Substitutions in an antibody Fv against the BAH domain of ASI1-immunoprecipitated protein 3

The starting design is an antibody Fv modelled against the strands and neighbouring loops of the BAH domain of Arabidopsis thaliana ASI1-immunoprecipitated protein 3. Every structure and binding outcome here is computed, and none has been measured.

Target sequence: NTYDLEVPVLLVPEDKSQKPYVAIIKDITQTKDGSMMILGQWFYRPEEAEKRGGGNWQSSDTRELFYSFHRDEVPAESVMHRCVVYFVPAHKQLPKRKNNPGFIVRKVYDTVEKKLWKLT

Starting design: VH: EVQLVQSGAEVKKPGASVKVSCKASGYTFTGYDMHWVRQAPGQGLEWIGYIVTFLGVATYRRKFQGRVTMTADTSTSTVYMELSSLRSEDTAVYYCARGLSLDYLPLGFDYWGQGTLVTVSS VL: DVQVTQSPSSLSASVGDRVTITCRSSQSVDSEDGISDISWYLHKPGKAPQLLIYEISNRASGVPDRFSGSGSGTDFTLTISSLQPEDFATYYCQQSGPLTYTFGQGTKVEIK

A model of the two together, with the target as the first chain:
Amino acid sequence: NTYDLEVPVLLVPEDKSQKPYVAIIKDITQTKDGSMMILGQWFYRPEEAEKRGGGNWQSSDTRELFYSFHRDEVPAESVMHRCVVYFVPAHKQLPKRKNNPGFIVRKVYDTVEKKLWKLT
Amino acid sequence: EVQLVQSGAEVKKPGASVKVSCKASGYTFTGYDMHWVRQAPGQGLEWIGYIVTFLGVATYRRKFQGRVTMTADTSTSTVYMELSSLRSEDTAVYYCARGLSLDYLPLGFDYWGQGTLVTVSS
Amino acid sequence: DVQVTQSPSSLSASVGDRVTITCRSSQSVDSEDGISDISWYLHKPGKAPQLLIYEISNRASGVPDRFSGSGSGTDFTLTISSLQPEDFATYYCQQSGPLTYTFGQGTKVEIK
């Protein structure tokens, strides 16, 4: 059984009042008892990303997510749906929402230093 | 063109199991969820559950938990739904339906299979 | 589990009539929270259901503009502005959450 990797997905949040988490699948493994685990590389919503010194980042586009280098393993049962994420470098035009539904990513969030970098 | 083609009608005795197939063509199979919906005679549509096709992870309506299993075979672009411990009230037309969730907003079930009649006779 | 109730259960109408069908969900739907939604389907005997409306008010591809959806909170409406011969069918609303999907019981629209 082969599985597609590098697939963006929505994940069940631990708090039902929160929006689903978003990650890209980097690896899929099977435990000894047959359970499946996914290795996800996280996206952050601007309101989820802390600034150095307090507060959170703002965004002018409601589709926007920040990519990150943070990876974590979660049970495959946490996957709600496959989703679409467009990586759009800063010099490129944003896709029109009407014709290209999905999230957009233009920045990488450093979870340790709490800084943003533009995609090049 | 997008097509969902289901297996043929089945007649089963109470207590048996039935496995209905749904073969997809005309689109990227692993890019969409597959839902199952049934309609018993004289009744409305009833959602059963769905499967995330690229990963094989399924979610079932509570009423069917423990009796239904959905699987996906990406090599043949086919989804299966198996319903066990059949009862007369399981007599229905069973449909597969393609779903997509973008920005976690459902876009509805845009393509449906032709339906499979399952009759459970006492 | 979410309960979805349609009203009326059936109605009789003539070609050209304005038809309104309502849908009530036991769970509030807020399209801006990105967690739940309302869709509408048309179903004729012997045929597969057909998607009419998604995201409360968006018409699916190829659906005539006489069909419109509206509503908020727990109350939603499908309107057919001028009923056509091909519109005699059973209509279903569907509430979708992030993991579960619930159809209303249906509204049969019959020729008067």

HC and LC mark the binder's heavy and light chains, each numbered sequentially rather than by an antibody scheme. The interface centres on target M80, H81 and R82. HC D33 hydrogen-bonds to the histidine, HC Y50 and HC S101 lie against it, and LC P98 and LC L99 cover the methionine. Alongside, HC F54 and HC L55 of CDR-H2 settle onto a largely hydrophobic patch, while CDR-H3 reaches target V84. Each variant is built on the best design so far, the working design, and compared with it.

We begin with LC Y101→M in CDR-L3, where the tyrosine only grazes target H81. For this binder, the substitution is predicted to hinder binding severely. No reliable pose emerges, and so light a contact hardly explains the loss. The ring may instead brace the surrounding antibody loops.

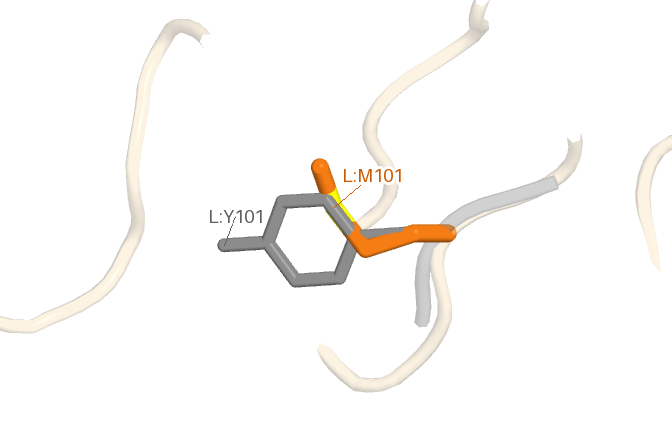
LC Y101→M, with the old binder laid onto the new pose, the old side chain gray and the new one orange; target residues, blue in the close-ups, are too distant to be drawn here. The close-ups each come from a single predicted structure, whose polar contacts are dashed; the text counts only contacts that most of the models share.

LC P98→Y replaces the proline that rests on target M80 and hydrogen-bonds through its backbone to target H81. Versus the working design, the variant is predicted to bind far worse. It has no dependable placement on the target. In this sequence, CDR-L3 may need proline's rigidity or have trouble accommodating a large ring.

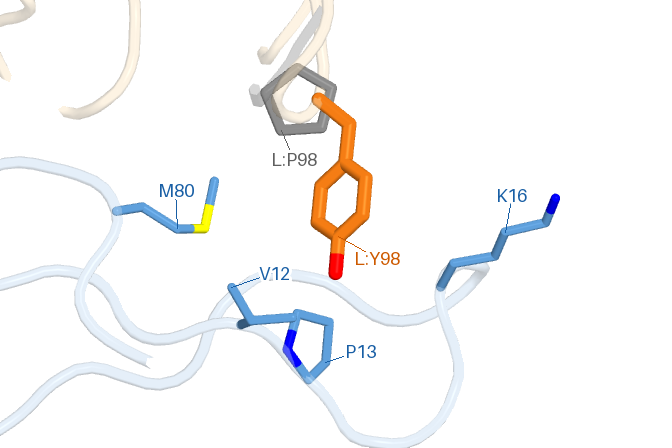
LC P98→Y, with target V12, P13, K16 and M80.

In CDR-H1, HC T30→Q lengthens a residue that hydrogen-bonds to target D4 and, through its backbone, to target R82. The binder bearing glutamine is expected to stick much less well than the working design. The pose is too uncertain to read, though a short, branched side chain plausibly suits this spot better than a long, flexible amide.

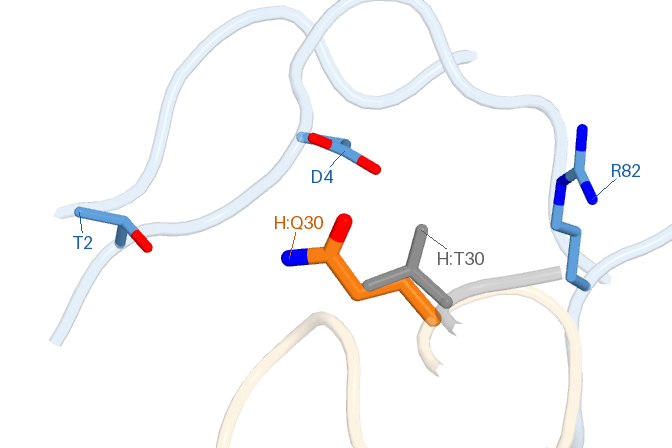
HC T30→Q, with target T2, D4 and R82.

The next variant combines HC V57→I, LC R59→Q and LC P98→Y. The valine touches target A76, the arginine has no persistent target contact, and the proline sits at target M80 and H81. With these substitutions, the modelled complex seems far more loosely bound and lacks a trustworthy pose. The tyrosine was damaging alone and could account for this; the other changes cannot be judged separately. The starting design remains the working design.

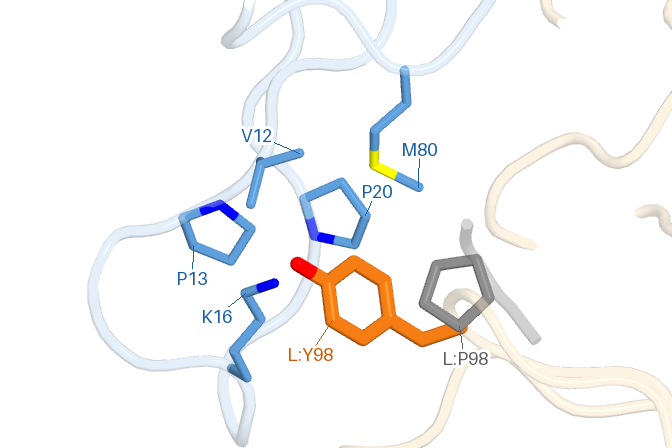
LC P98→Y in the combined variant, with target V12, P13, K16, P20 and M80.

HC D33→N removes the charge from the CDR-H1 residue that hydrogen-bonds to target H81. The sequence containing asparagine is predicted to bind about as tightly as before. The pose shifts, and the amide bonds to the backbone of target M80. HC Y50 loses its hold on target M80 and H81, while HC D103 gains a backbone hydrogen bond with target V84. Gains and losses apparently cancel, and the aspartate stays.

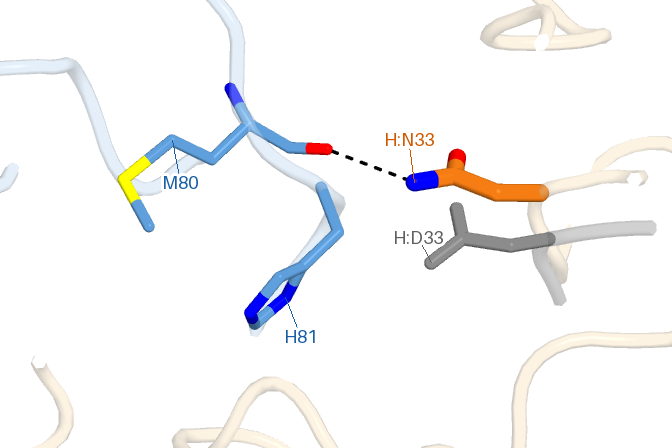
HC D33→N, with target M80 and H81.

Another combination is HC G31→V, LC D33→F and LC P98→Y. The glycine and aspartate only brush target R82 and K19 respectively, while the proline lies against target M80. For this binder, the combination is predicted to help binding, and it becomes the working design. LC Y98 contacts target P13, K16 and M80 and hydrogen-bonds to the backbone of target K16 and Q18, while LC L99 picks up target V12. HC V31 just skims target R82, as LC F33 does target P20 and T62. The tyrosine makes the conspicuous contacts, yet it was harmful alone. Its companions may let it settle, but no single substitution can take the credit.

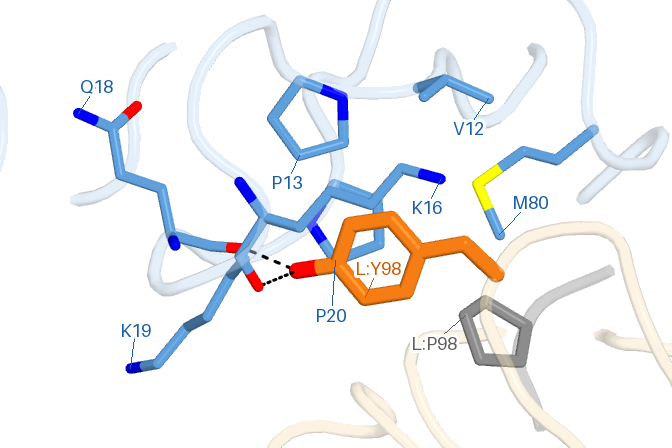
LC P98→Y in this combination, with target V12, P13, K16, Q18, K19, P20 and M80.

LC E32→D shortens an acidic CDR-L1 residue that makes no lasting contact with the target. Versus the working design, it is computed to bind about equally well. The aspartate forms a salt bridge with target K19, and HC Y104 gains contacts at target P101 and G102, but LC Y98 lets go of target P13 and Q18. Those losses, or the cost of stripping water from the charges, may offset the gains. The substitution is not kept.

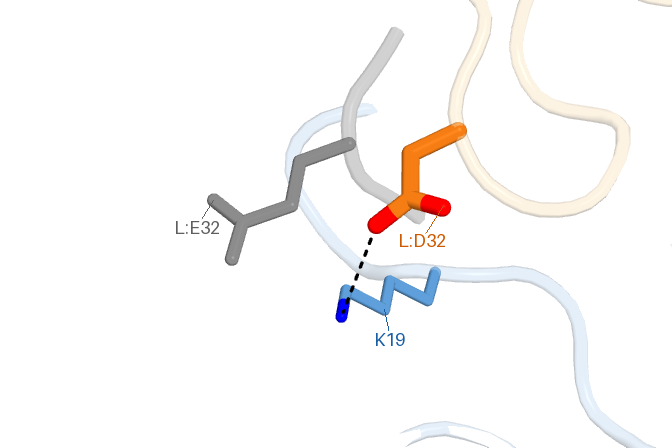
LC E32→D, with target K19.

LC L99→I moves the branch point of a side chain that touches target V12 and M80. The binder bearing isoleucine is predicted to stick better than the working design, and takes its place. The pose shifts, with the isoleucine retaining only target M80. HC D103 gains a salt bridge to target R97, and LC Y98 gives up its packing against target P13 and K16 while making a backbone hydrogen bond to target H81. The benefit probably comes from reseating the Fv as a whole.

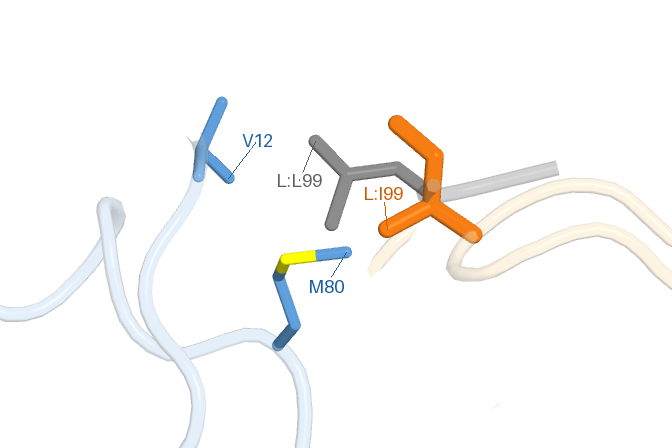
LC L99→I, with target V12 and M80.

LC F33→Y adds a hydroxyl to a ring that now leans on target K19. With this substitution, the modelled complex seems more loosely bound. The tyrosine reaches target K19, P20 and R45, but HC D103 trades its salt bridge to target R97 and its packing against target F103 for hydrogen bonds to the target backbone. That exchange, or partial burial of the hydroxyl, may outweigh the broader contact.

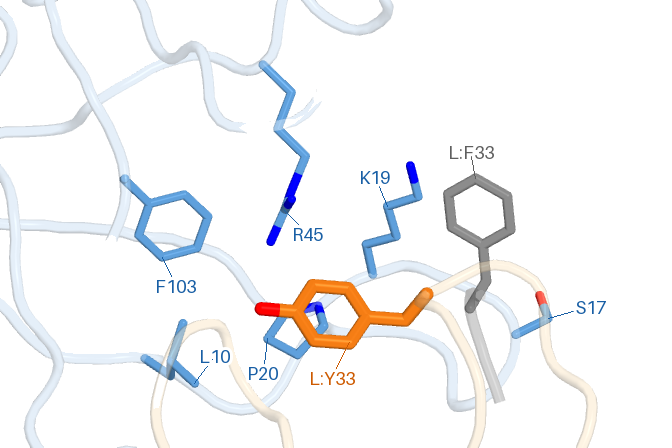
LC F33→Y, with target L10, S17, K19, P20, R45 and F103.

HC F54→I replaces the ring nestled among target V7, V9, I25 and R82, all on strands. The sequence containing isoleucine is predicted to bind much more loosely. No convincing pose is found. A smaller, branched side chain presumably cannot span the patch as a flat ring does.

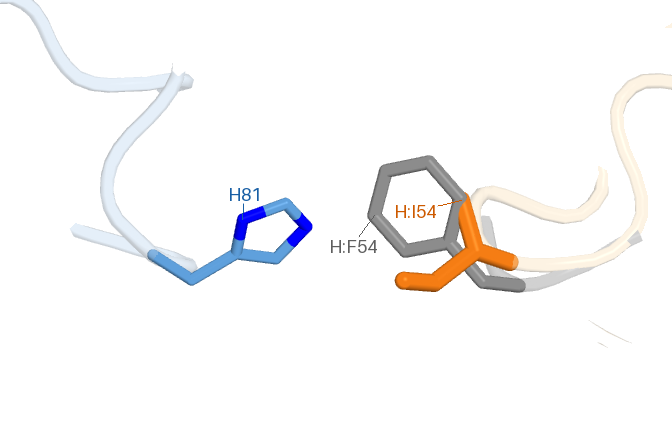
HC F54→I, with the old binder laid onto the new pose and target H81 drawn.

Further along CDR-H2, HC V57→L enlarges the residue resting on target A76, in a helical turn. For this binder, the substitution is expected to hinder binding greatly. Leucine makes only glancing contact with target A76 and E77. Although HC T30 gains hydrogen bonds, HC L55 loses target M36, HC L102 loses target P101, and the salt bridge to target R97 goes. Leucine's shape seems to fit the turn poorly, disturbing the wider interface.

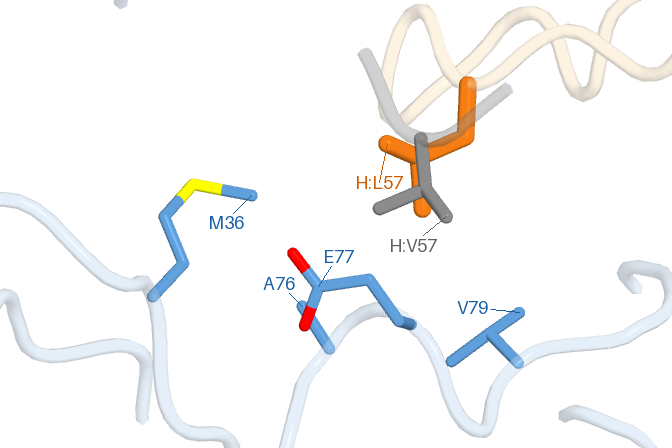
HC V57→L, with target M36, A76, E77 and V79.

HC Y50→S, LC I99→W and LC Y101→Q come together. HC Y50 hydrogen-bonds to the backbone of target M80 and lies against target H81, LC I99 touches that methionine, and LC Y101 grazes the histidine. Versus the working design, the variant is predicted to bind far worse. There is no credible pose, and the blame cannot be divided. Removing the tyrosines while adding a bulky indole may distort the surface that receives this target segment.

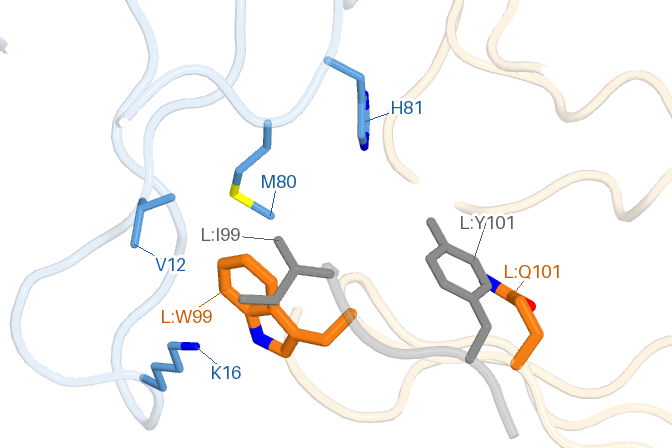
LC I99→W and LC Y101→Q, with target V12, K16, M80 and H81.

HC D33→T puts a branched alcohol in place of the carboxylate bonded to target H81. The binder bearing threonine is computed to stick far less well than the working design. The pose shifts and threonine scarcely reaches target M80 and H81, while HC Y50 loses that histidine and HC F54 loses target V9. Since asparagine was tolerated in an earlier background, shape and hydrogen-bonding reach probably matter more here than charge.

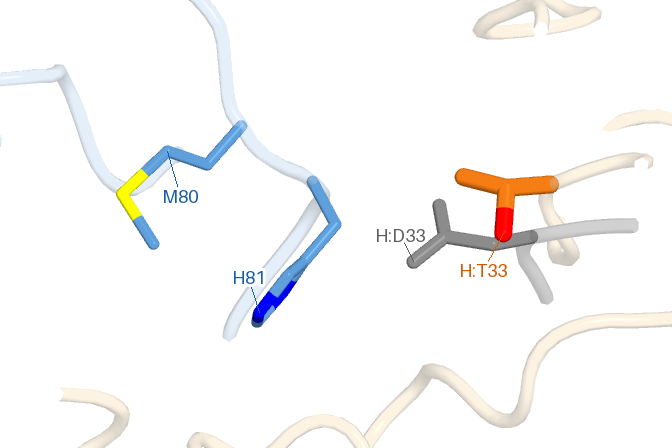
HC D33→T, with target M80 and H81.

LC Y98→F takes the hydroxyl off a residue that contacts target P20 and M80 and bonds through its backbone to target H81. With phenylalanine, the predicted complex seems more loosely bound. The residue keeps those contacts and adds packing against target L10 and H81, and CDR-H2 gains contacts with target Y3. The local contacts do not explain the decline, though loss of the salt bridge from HC D103 to target R97 may contribute.

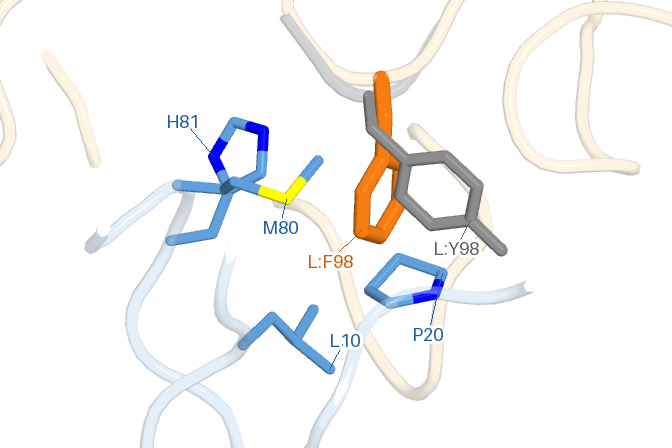
LC Y98→F, with target L10, P20, M80 and H81.

HC V57→K puts a long, charged side chain where valine meets target A76. The sequence containing lysine is predicted to bind more loosely. Lysine lies along target E77 and V79 and hydrogen-bonds to the latter's backbone, but HC L55 loses target M36 and the salt bridge to target R97 breaks. Leucine caused those losses too, suggesting that compact valine seats the loop better. Lysine's own contacts may be why it costs less than leucine.

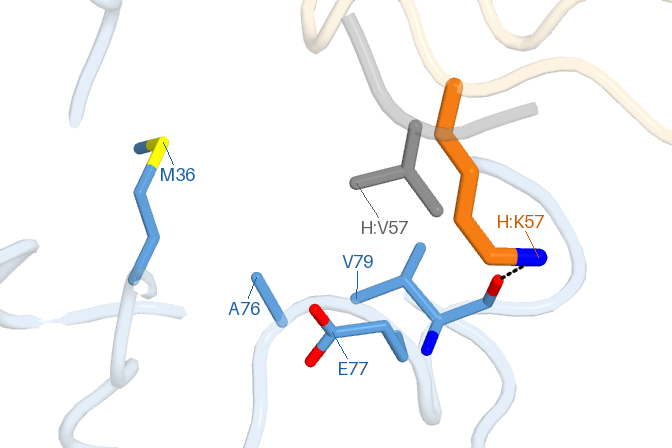
HC V57→K, with target M36, A76, E77 and V79.

In CDR-H3, HC L102→V trims a residue that touches target V84 and P101 and shares a backbone-to-backbone hydrogen bond with the former. For this binder, the substitution is predicted to help binding, and it is carried forward. Valine preserves those interactions and adds contact with target G102. Its preference for an extended backbone may suit pairing with the target strand, and its smaller size may let the loop sit closer.

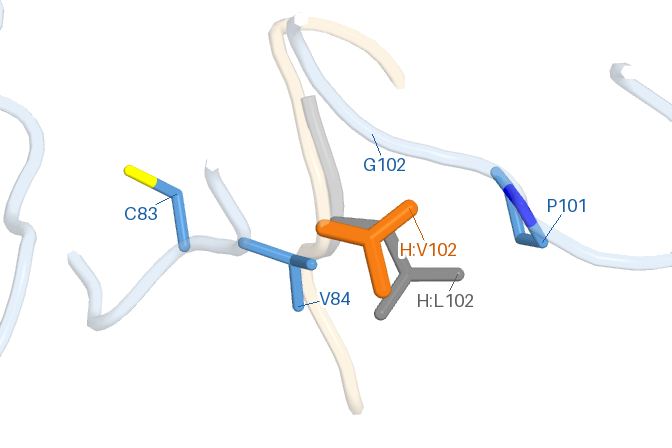
HC L102→V, with target C83, V84, P101 and G102.

HC F54→L exchanges the ring lying on target V7, V9, I25 and R82 for an aliphatic side chain. Versus the working design, the variant is predicted to bind far worse. As with isoleucine, no reliable pose results, which suggests that hydrophobicity alone is insufficient and the ring's size and flatness matter.

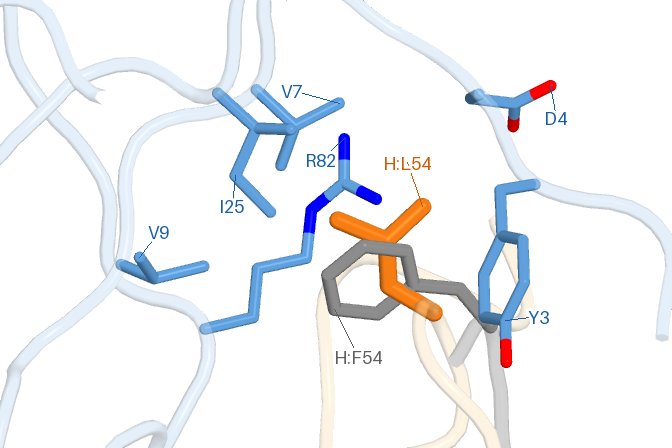
HC F54→L, with target Y3, D4, V7, V9, I25 and R82.

The best design overall carries HC G31→V, HC L102→V, LC D33→F, LC P98→Y and LC L99→I. It is predicted to bind far better than the starting design, with moderate confidence in the modelled interface.

Final design: VH: EVQLVQSGAEVKKPGASVKVSCKASGYTFTVYDMHWVRQAPGQGLEWIGYIVTFLGVATYRRKFQGRVTMTADTSTSTVYMELSSLRSEDTAVYYCARGLSVDYLPLGFDYWGQGTLVTVSS VL: DVQVTQSPSSLSASVGDRVTITCRSSQSVDSEFGISDISWYLHKPGKAPQLLIYEISNRASGVPDRFSGSGSGTDFTLTISSLQPEDFATYYCQQSGYITYTFGQGTKVEIK

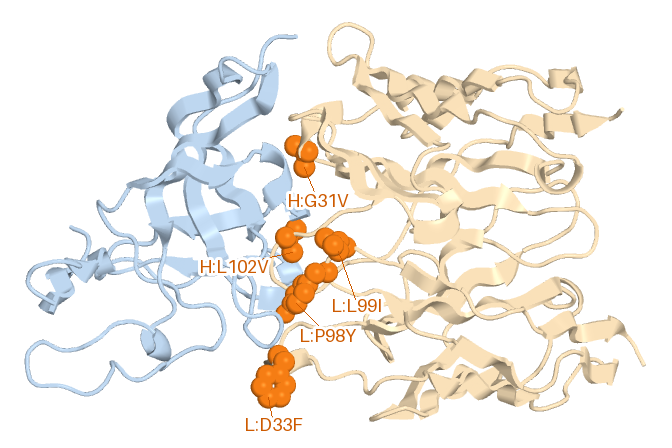
The whole final complex, with the target pale blue, the binder pale orange and the side chains that differ from the start as orange spheres.

Against this target, the predictions favor a binder that encloses target M80 and H81 and covers the hydrophobic strands nearby. Around the histidine, that means aspartate at HC 33, with asparagine tolerated in the starting background, supported by HC Y50 and HC S101, neither tested alone. Over the methionine, it means isoleucine at LC 99 and tyrosine at LC 98, the latter favored only in the company of HC V31 and LC F33. On the strands, phenylalanine at HC 54 appears to be the anchor, with HC L55 beside it. Compact, branched side chains are preferred at the flanks: threonine at HC 30 by target R82, valine at HC 57 on target A76, and valine at HC 102 along target V84.

The predictions argue against leucine or isoleucine at HC 54, longer side chains at HC 30 or HC 57, threonine at HC 33 and methionine at LC 101, and against adding a hydroxyl at LC 33 or removing it at LC 98. An extra contact or salt bridge does not by itself bring tighter predicted binding, so each substitution is best judged by how the whole Fv then sits.